The starting design is an 80-residue minibinder that lays one strand alongside a strand of its target, a Streptomyces serine/threonine protein kinase (possibly a single domain of it).

Target sequence: MTFGAAGDDRTLAITYSKRVGPDPVAVWRDEVEPNLEQSGDYRRIGEIRATTYQGREAADMEWTADVDGTRVHTFGRGFLLGEGRSFSLRWTTPDADWEDKANQEALRAFLKTFRPGSG

Starting binder: LKAELKLKPINKNKAILEFSADKIKLGEVDIKDLEMSISPDGNTTIFKAKGFTLTMTEDEEKEIVHLEIKGNVEPFFRLQ

In silico complex, binder last:
């Protein structure tokens, strides 16, 4: 077992789009998931779940897949800003490390501290 | 769609990295040994620093900007 490489496999991703539909669940299911299904052995975990994030309509999706020879686990939250604008936030770690306390705390901190611009 | 990734120096060693689609502040980063590259078509910008790589990809046709930070991500959510 080697150390030092595992921490480099974590990814924090932010996507901004101006052309999403008004239903964040449908955005995940119809606009995003088809592309994710092209990843190796893609598997969604549970249901896409509608929620509220910072007072905005949002939806969560969780999945695993094989990427670049590594099984990875991703949690994503998409939320609407209005007028077709949206952000999605994604946190990805190796699947074997998903339940590590530090990685779960990082996800929580990311979701807690991210703010769209006040414009 | 206009999005900018800006590096605002604080001192010789540190800067604030700001993603300006809706004016999001990403965090404070160490800029010693920072490298930046832009793809030939102009659609991908990569910042490499000690401990992390930040990649910004723009698709003008779909009006999407994607930002990935790989490696040590903790600086990016402690300095809101």
């Amino acid at each position: 077992m080697t150390f030092g490489a595992a921490g480099d496999d974590r990814t924090l991703a932010i996507t901004y789009s101006k052309r999403v539909g008004p239903d964040p669940v449908a955005v995940w299911r119809d606009e995003v998931e088809p592309n994710l299904e092209q990843s190796g052995d893609y598997r969604r975990i549970g249901e896409i779940r509608a929620t509220t994030y910072q007072g905005r309509e949002a939806a969560d999706m969780e999945w695993t897949a094989d990427v670049d020879g590594t099984r990875v686990h991703t949690f994503g939250r998409g939320f609407l800003l209005g007028e077709g604008r949206s952000f999605s936030l994604r946190w990805t770690t190796p699947d074997a490390d998903w339940e590590d306390k530090a990685n779960q705390e990082a996800l929580r901190a990311f979701l807690k501290t991210f703010r769209p611009g006040s414009g | 769609l206009k999005a900018e990734l800006k590096l605002k120096p604080i001192n010789k060693n540190k800067a604030i990295l700001e993603f300006s689609a809706d004016k999001i502040k990403l965090g404070e980063v160490d800029i010693k040994d920072l490298e930046m590259s832009i793809s030939p078509d102009g659609n991908t910008t990569i910042f490499k620093a000690k401990g992390f790589t930040l990649t910004m990809t723009e698709d003008e046709e779909k009006e999407i900007v994607h930002l990935e930070i790989k490696g040590n991500v903790e600086p990016f959510f402690r300095l809101q």

Binder residues 63, 65, 67, 69 and 71 form backbone hydrogen bonds with target Lys18, Tyr16, Ile14, Leu12 and Arg10. Binder Asp22 and Ile24 sit against target Phe87, while binder Phe77 rests on a target helix. All structures and binding effects here are computed, not measured. Each step mutates the working design, the best so far.

## Step 1: I24L and E68K

Binder strand residues Ile24 and Glu68 touch the target at Phe87, Phe114 and Pro116, and at Thr11, respectively. After I24L and E68K, is binding tighter or weaker?

Result: Weaker, the prediction suggests. The variant cannot be placed reliably, so contacts offer no explanation. The starting design stays.

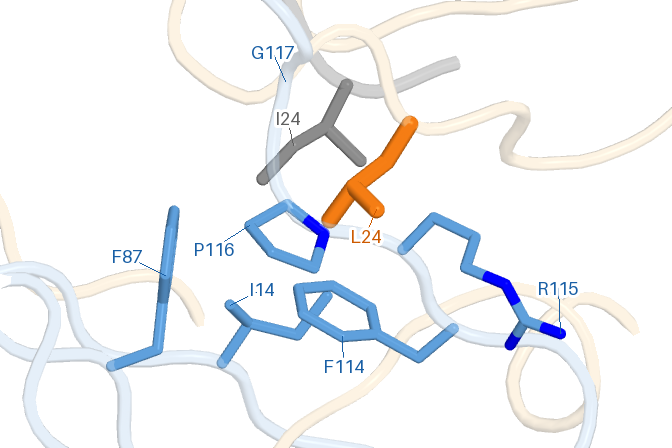
I24L overlaid on the earlier pose near target Phe87 and Phe114, with the old side chain gray, the new orange and target residues blue. Only one of the repeated predictions is pictured each time, with dashes for its possible hydrogen bonds; the text follows the consensus of the predictions, so the two can differ.

## Step 2: E68D and K70H

Binder Glu68 rests against target Thr11, while binder Lys70 grazes Asp8, Arg10 and Thr11. Does the E68D, K70H variant lose affinity?

Result: Yes, predicted affinity falls, and both are dropped. No dependable structure emerges, though the shorter aspartate may reach Thr11 poorly.

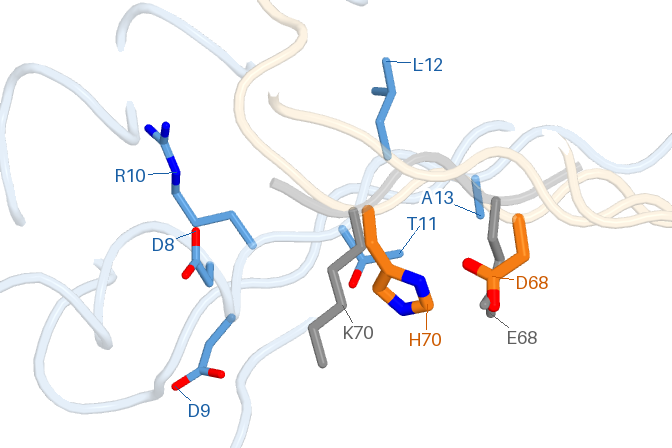
E68D and K70H overlaid on the earlier pose near target Asp8, Arg10 and Thr11.

## Step 3: K70Y and F77W

Binder Lys70 makes little contact, but Phe77 lies against target Ala106, Ala109 and Phe110. Suppose K70Y and F77W are introduced: what happens to binding?

Result: It is predicted to weaken, so neither stays. The binder's placement is uncertain; tryptophan may be too bulky beside the helix.

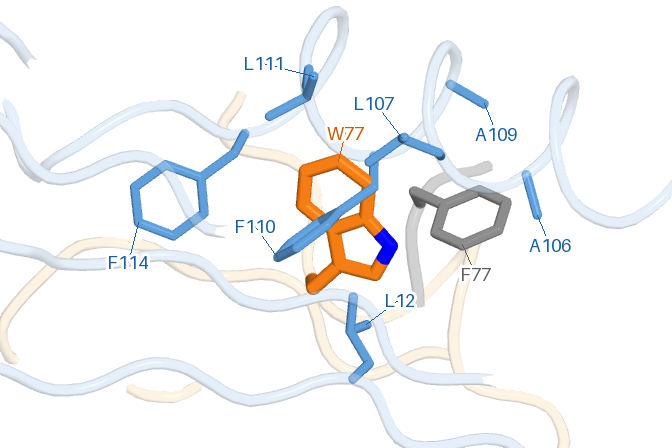
F77W overlaid on the earlier pose near target Ala106, Ala109 and Phe110.

## Step 4: G71Q and Q80Y

Binder loop residue Gly71 bonds to the backbone of target Arg10, and terminal Gln80 brushes target Thr113. Would G71Q and Q80Y hurt binding?

Result: Yes, they are predicted to hurt, and are discarded. No clear pose is available, but the loop may need glycine's flexibility.

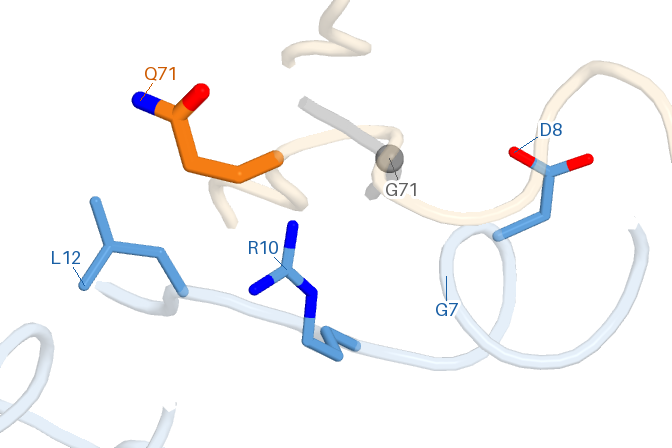
G71Q overlaid on the earlier pose near target Arg10 and Leu12.

## Step 5: E63A and I64L

Binder Glu63 contacts target Lys18 and forms a salt bridge with Arg19; binder Ile64 touches Ser17. Would E63A with I64L mature affinity?

Result: No, predicted affinity stays about flat, and neither is kept. Ala63 loses the salt bridge but retains its backbone bond, and Leu64 adds target Thr15. Either the bridge matters little or the effects cancel.

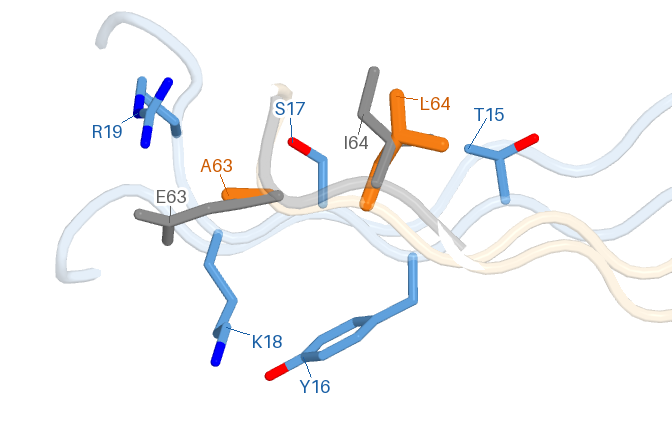
E63A and I64L beside target Thr15, Ser17, Lys18 and Arg19.

## Step 6: H66Q and K70I

On the pairing strand, binder His66 hydrogen-bonds to target Thr15, while Lys70 only skims the target. What is the verdict on H66Q and K70I?

Result: Neutral in the prediction, so the working design stands. Gln66 loses the hydrogen bond, Ile70 settles against target Thr11, and binder Asp22 meets target Tyr16. The added packing may offset the loss.

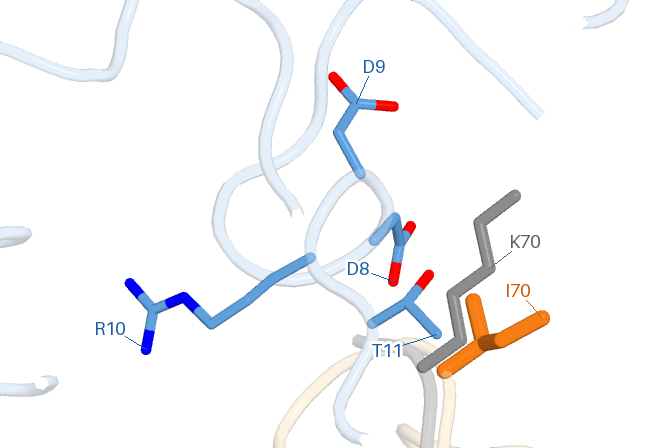
K70I beside target Asp8, Arg10 and Thr11.

## Step 7: V73N and F77L

Binder loop residue Val73 nestles against target Leu12 and Trp91, and Phe77 covers the target helix. After V73N and F77L, is binding tighter or weaker?

Result: Weaker, as modelled, and the pair is set aside. The pose is unresolved, but polar asparagine plausibly suits that hydrophobic patch poorly.

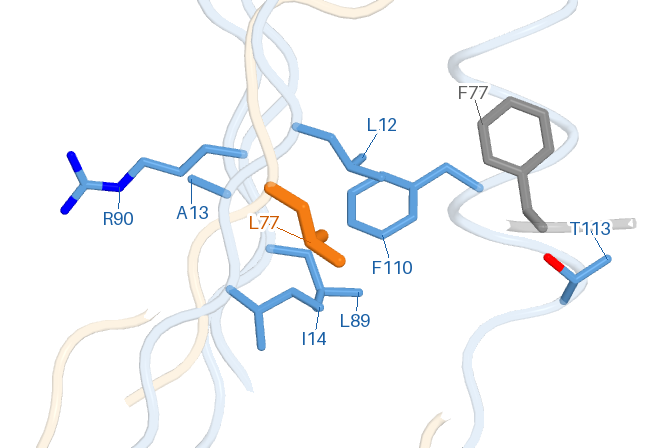
F77L overlaid on the earlier pose near target Leu12 and Phe110.

## Step 8: D22E and E68D

Binder loop residue Asp22 forms a salt bridge with target Arg85, touches Phe87 and bonds to the Gly117 backbone. Binder Glu68 meets target Thr11. Do D22E and E68D cost affinity?

Result: Yes, computed affinity drops, and the working design stands. Both charges are preserved, which suggests that length matters, though no reliable structure shows where.

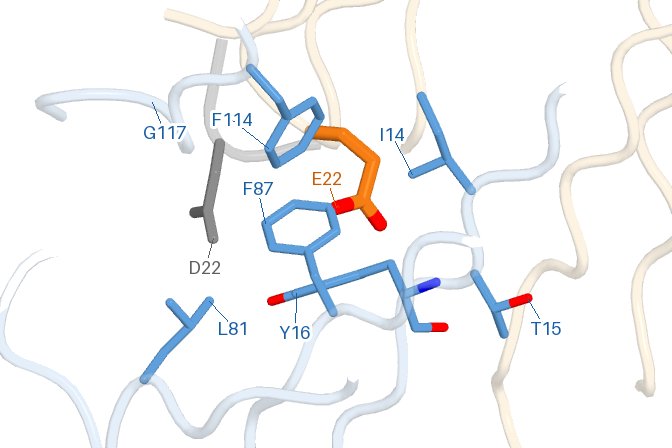
D22E overlaid on the earlier pose near target Tyr16, Leu81 and Phe87.

## Step 9: D22E and L67I

Binder Asp22 pairs with target Arg85, and binder Leu67 both packs and backbone-bonds with target Ile14. What happens to binding with D22E and L67I?

Result: It is predicted to improve greatly, and both enter the working design. Glu22 keeps aspartate's contacts, adds a hydrogen bond to target Tyr16 and leans on Tyr16 and Leu81. Ile67 retains only the backbone bond. Glutamate's extra reach is a plausible cause, although the mutations are not tested separately.

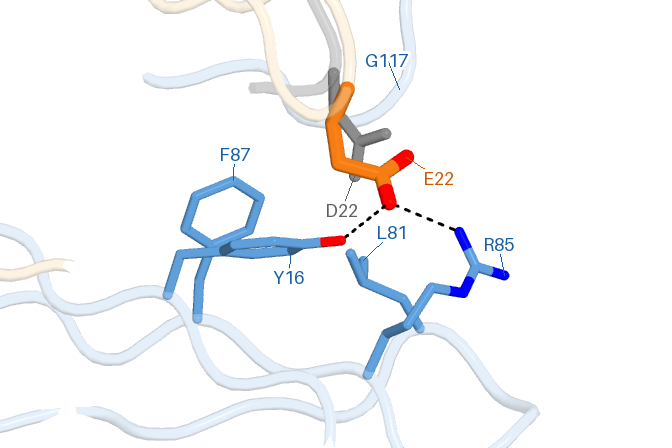
D22E among target Tyr16, Leu81, Arg85 and Phe87.

## Step 10: E22K and E68D

Binder Glu22 now links target Tyr16 and Arg85, while Glu68 still touches target Thr11. Would E22K and E68D hurt binding?

Result: Yes, the predicted harm is large, and both are rejected. No trustworthy pose results, but lysine would bring a positive charge toward Arg85, probably causing repulsion.

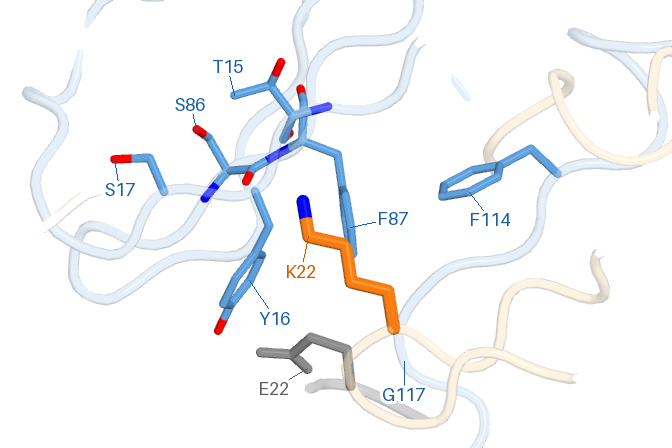
E22K overlaid on the earlier pose near target Tyr16 and Phe87.

## Step 11: E22L and F77M

Binder Glu22 bonds to target Tyr16, Arg85 and Gly117; binder Phe77 now touches target Leu12 as well as the helix. What is the verdict on E22L and F77M?

Result: Strongly detrimental to predicted binding, so neither stays. Leu22 touches target Tyr16 and Phe87 but makes none of those bonds, and binder Phe19 and Ala21 lose packing. Met77 contacts target Trp91, Ala106, Phe110 and Thr113. Hydrophobic contact at position 22 seemingly cannot replace the polar bonds, though Met77 may share the blame.

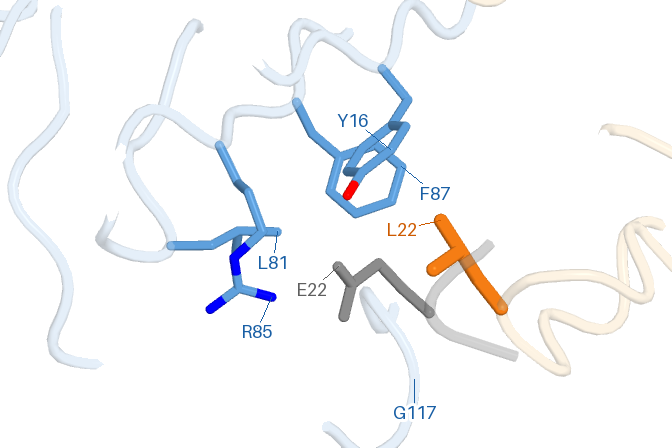
E22L among target Tyr16, Arg85 and Phe87.

## Step 12: L1P and I69K

Binder Leu1 touches target Lys18, and binder Ile69 meets target Leu12 through both backbone and side chain. Would L1P with I69K mature affinity?

Result: No, predicted affinity erodes sharply, and both are dropped. The geometry is uncertain, but a charge beside hydrophobic Leu12 is probably costly.

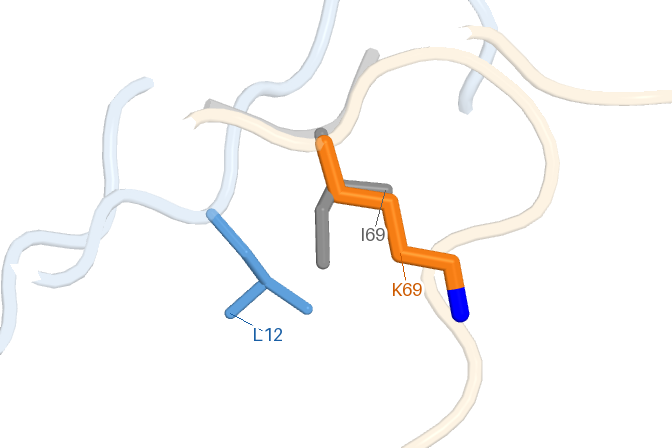
I69K beside target Leu12.

## Step 13: E22D and E68D

Binder Glu22 spans target Tyr16 and Arg85, and Glu68 lies on target Thr11. After E22D and E68D, is binding tighter or weaker?

Result: Far weaker, by prediction, so both glutamates remain. No firm pose emerges. Binder Ile67 is still present, so it apparently cannot compensate for shortening both acids.

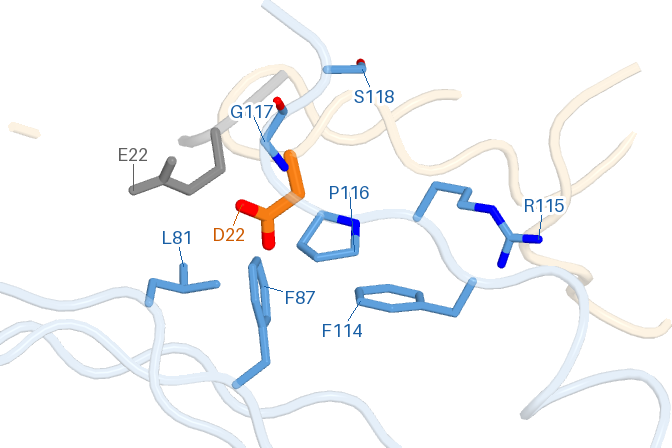
E22D overlaid on the earlier pose near target Leu81, Phe87 and Gly117.

## Step 14: I24A and F77L

Binder Ile24 contacts target Phe87, Phe114 and Pro116; binder Phe77 contacts target Leu12, Ala106, Ala109 and Phe110. Does the I24A, F77L variant lose affinity?

Result: No, it gains predicted affinity and becomes the working design. Ala24 keeps only Phe114, and Leu77 keeps all but Ala109. The contacts do not explain the gain; perhaps smaller side chains let the binder seat more comfortably.

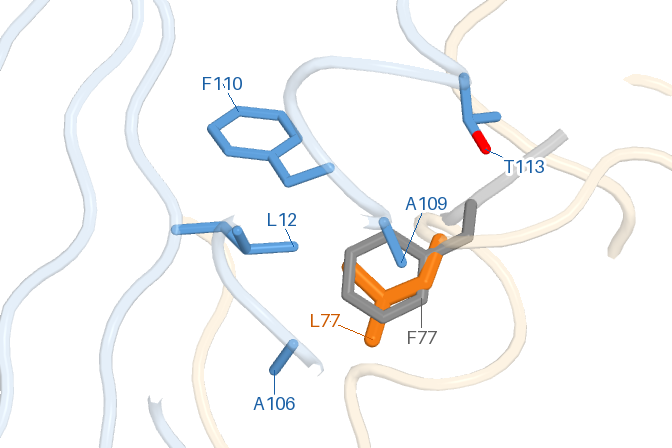
F77L beside target Leu12, Ala106 and Phe110.

## Step 15: A21L and L79V

In the binder's loops, Ala21 touches target Tyr16 and Leu79 grazes target Thr113. Suppose A21L and L79V are introduced: how does binding respond?

Result: It is expected to improve, and both are carried forward. Leu21 rests on Tyr16, and Val79 makes a backbone hydrogen bond to Thr113. Binder Glu22 loses packing against target Arg85 but keeps the salt bridge. Leucine's larger nonpolar surface or the new bond could be responsible.

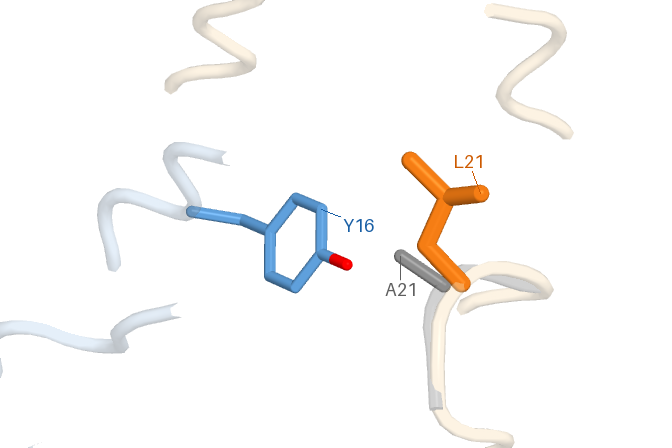
A21L beside target Tyr16.

## Step 16: L21F and E68Y

Binder Leu21 and Glu68 touch target Tyr16 and Thr11, respectively. Would L21F and E68Y hurt binding?

Result: Yes, they are predicted to hurt badly, and neither is kept. Phe21 reaches target Tyr16 and Phe87 while binder Phe19 loses both, and Tyr68 shifts to target Ala13. Binder Leu1 also loses contact, although Ala24, Lys25 and Ile67 gain some. Phe21 may displace Phe19, or losing Glu68 may be the cost.

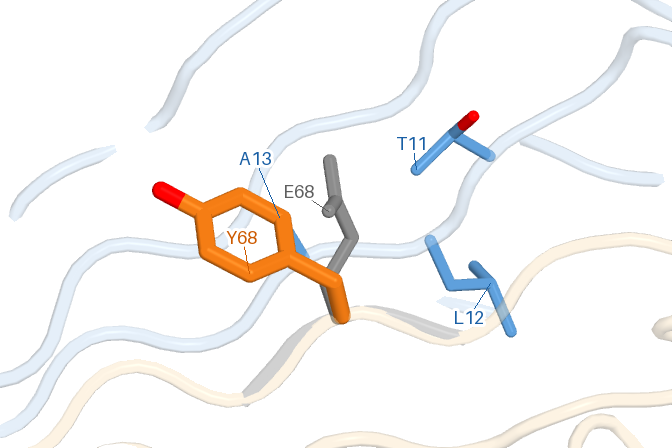
E68Y beside target Thr11, Leu12 and Ala13.

## What this target wants

The best design carries A21L, D22E, I24A, L67I, F77L and L79V. Its interface is confidently modelled, and its predicted binding is far better than at the start.

Final binder: LKAELKLKPINKNKAILEFSLEKAKLGEVDIKDLEMSISPDGNTTIFKAKGFTLTMTEDEEKEIVHIEIKGNVEPFLRVQ

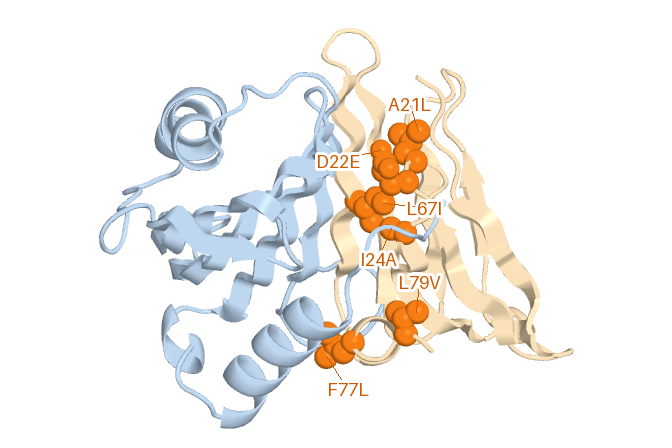
The final complex, with the target pale blue, the binder pale orange and mutated side chains as orange spheres.

The predictions favor a binder strand paired through positions 63, 65, 67 and 69, with isoleucine at 67 and hydrophobic Ile69 and Val73 against target Leu12. They favor glutamate at 22, long enough to join target Tyr16 and Arg85, with binder Phe19 and Leu21 covering Tyr16. Modest nonpolar side chains suit 24, 77 and 79, while 63, 64, 66 and 70 tolerate some change.

The predictions argue against lysine or leucine at 22, a charge at 69, asparagine at 73, phenylalanine at 21, tryptophan at 77, and replacing Gly71. Every variant replacing Glu68 also fares worse, despite its modest contact. All mutations come in pairs, so each single-position preference remains an inference.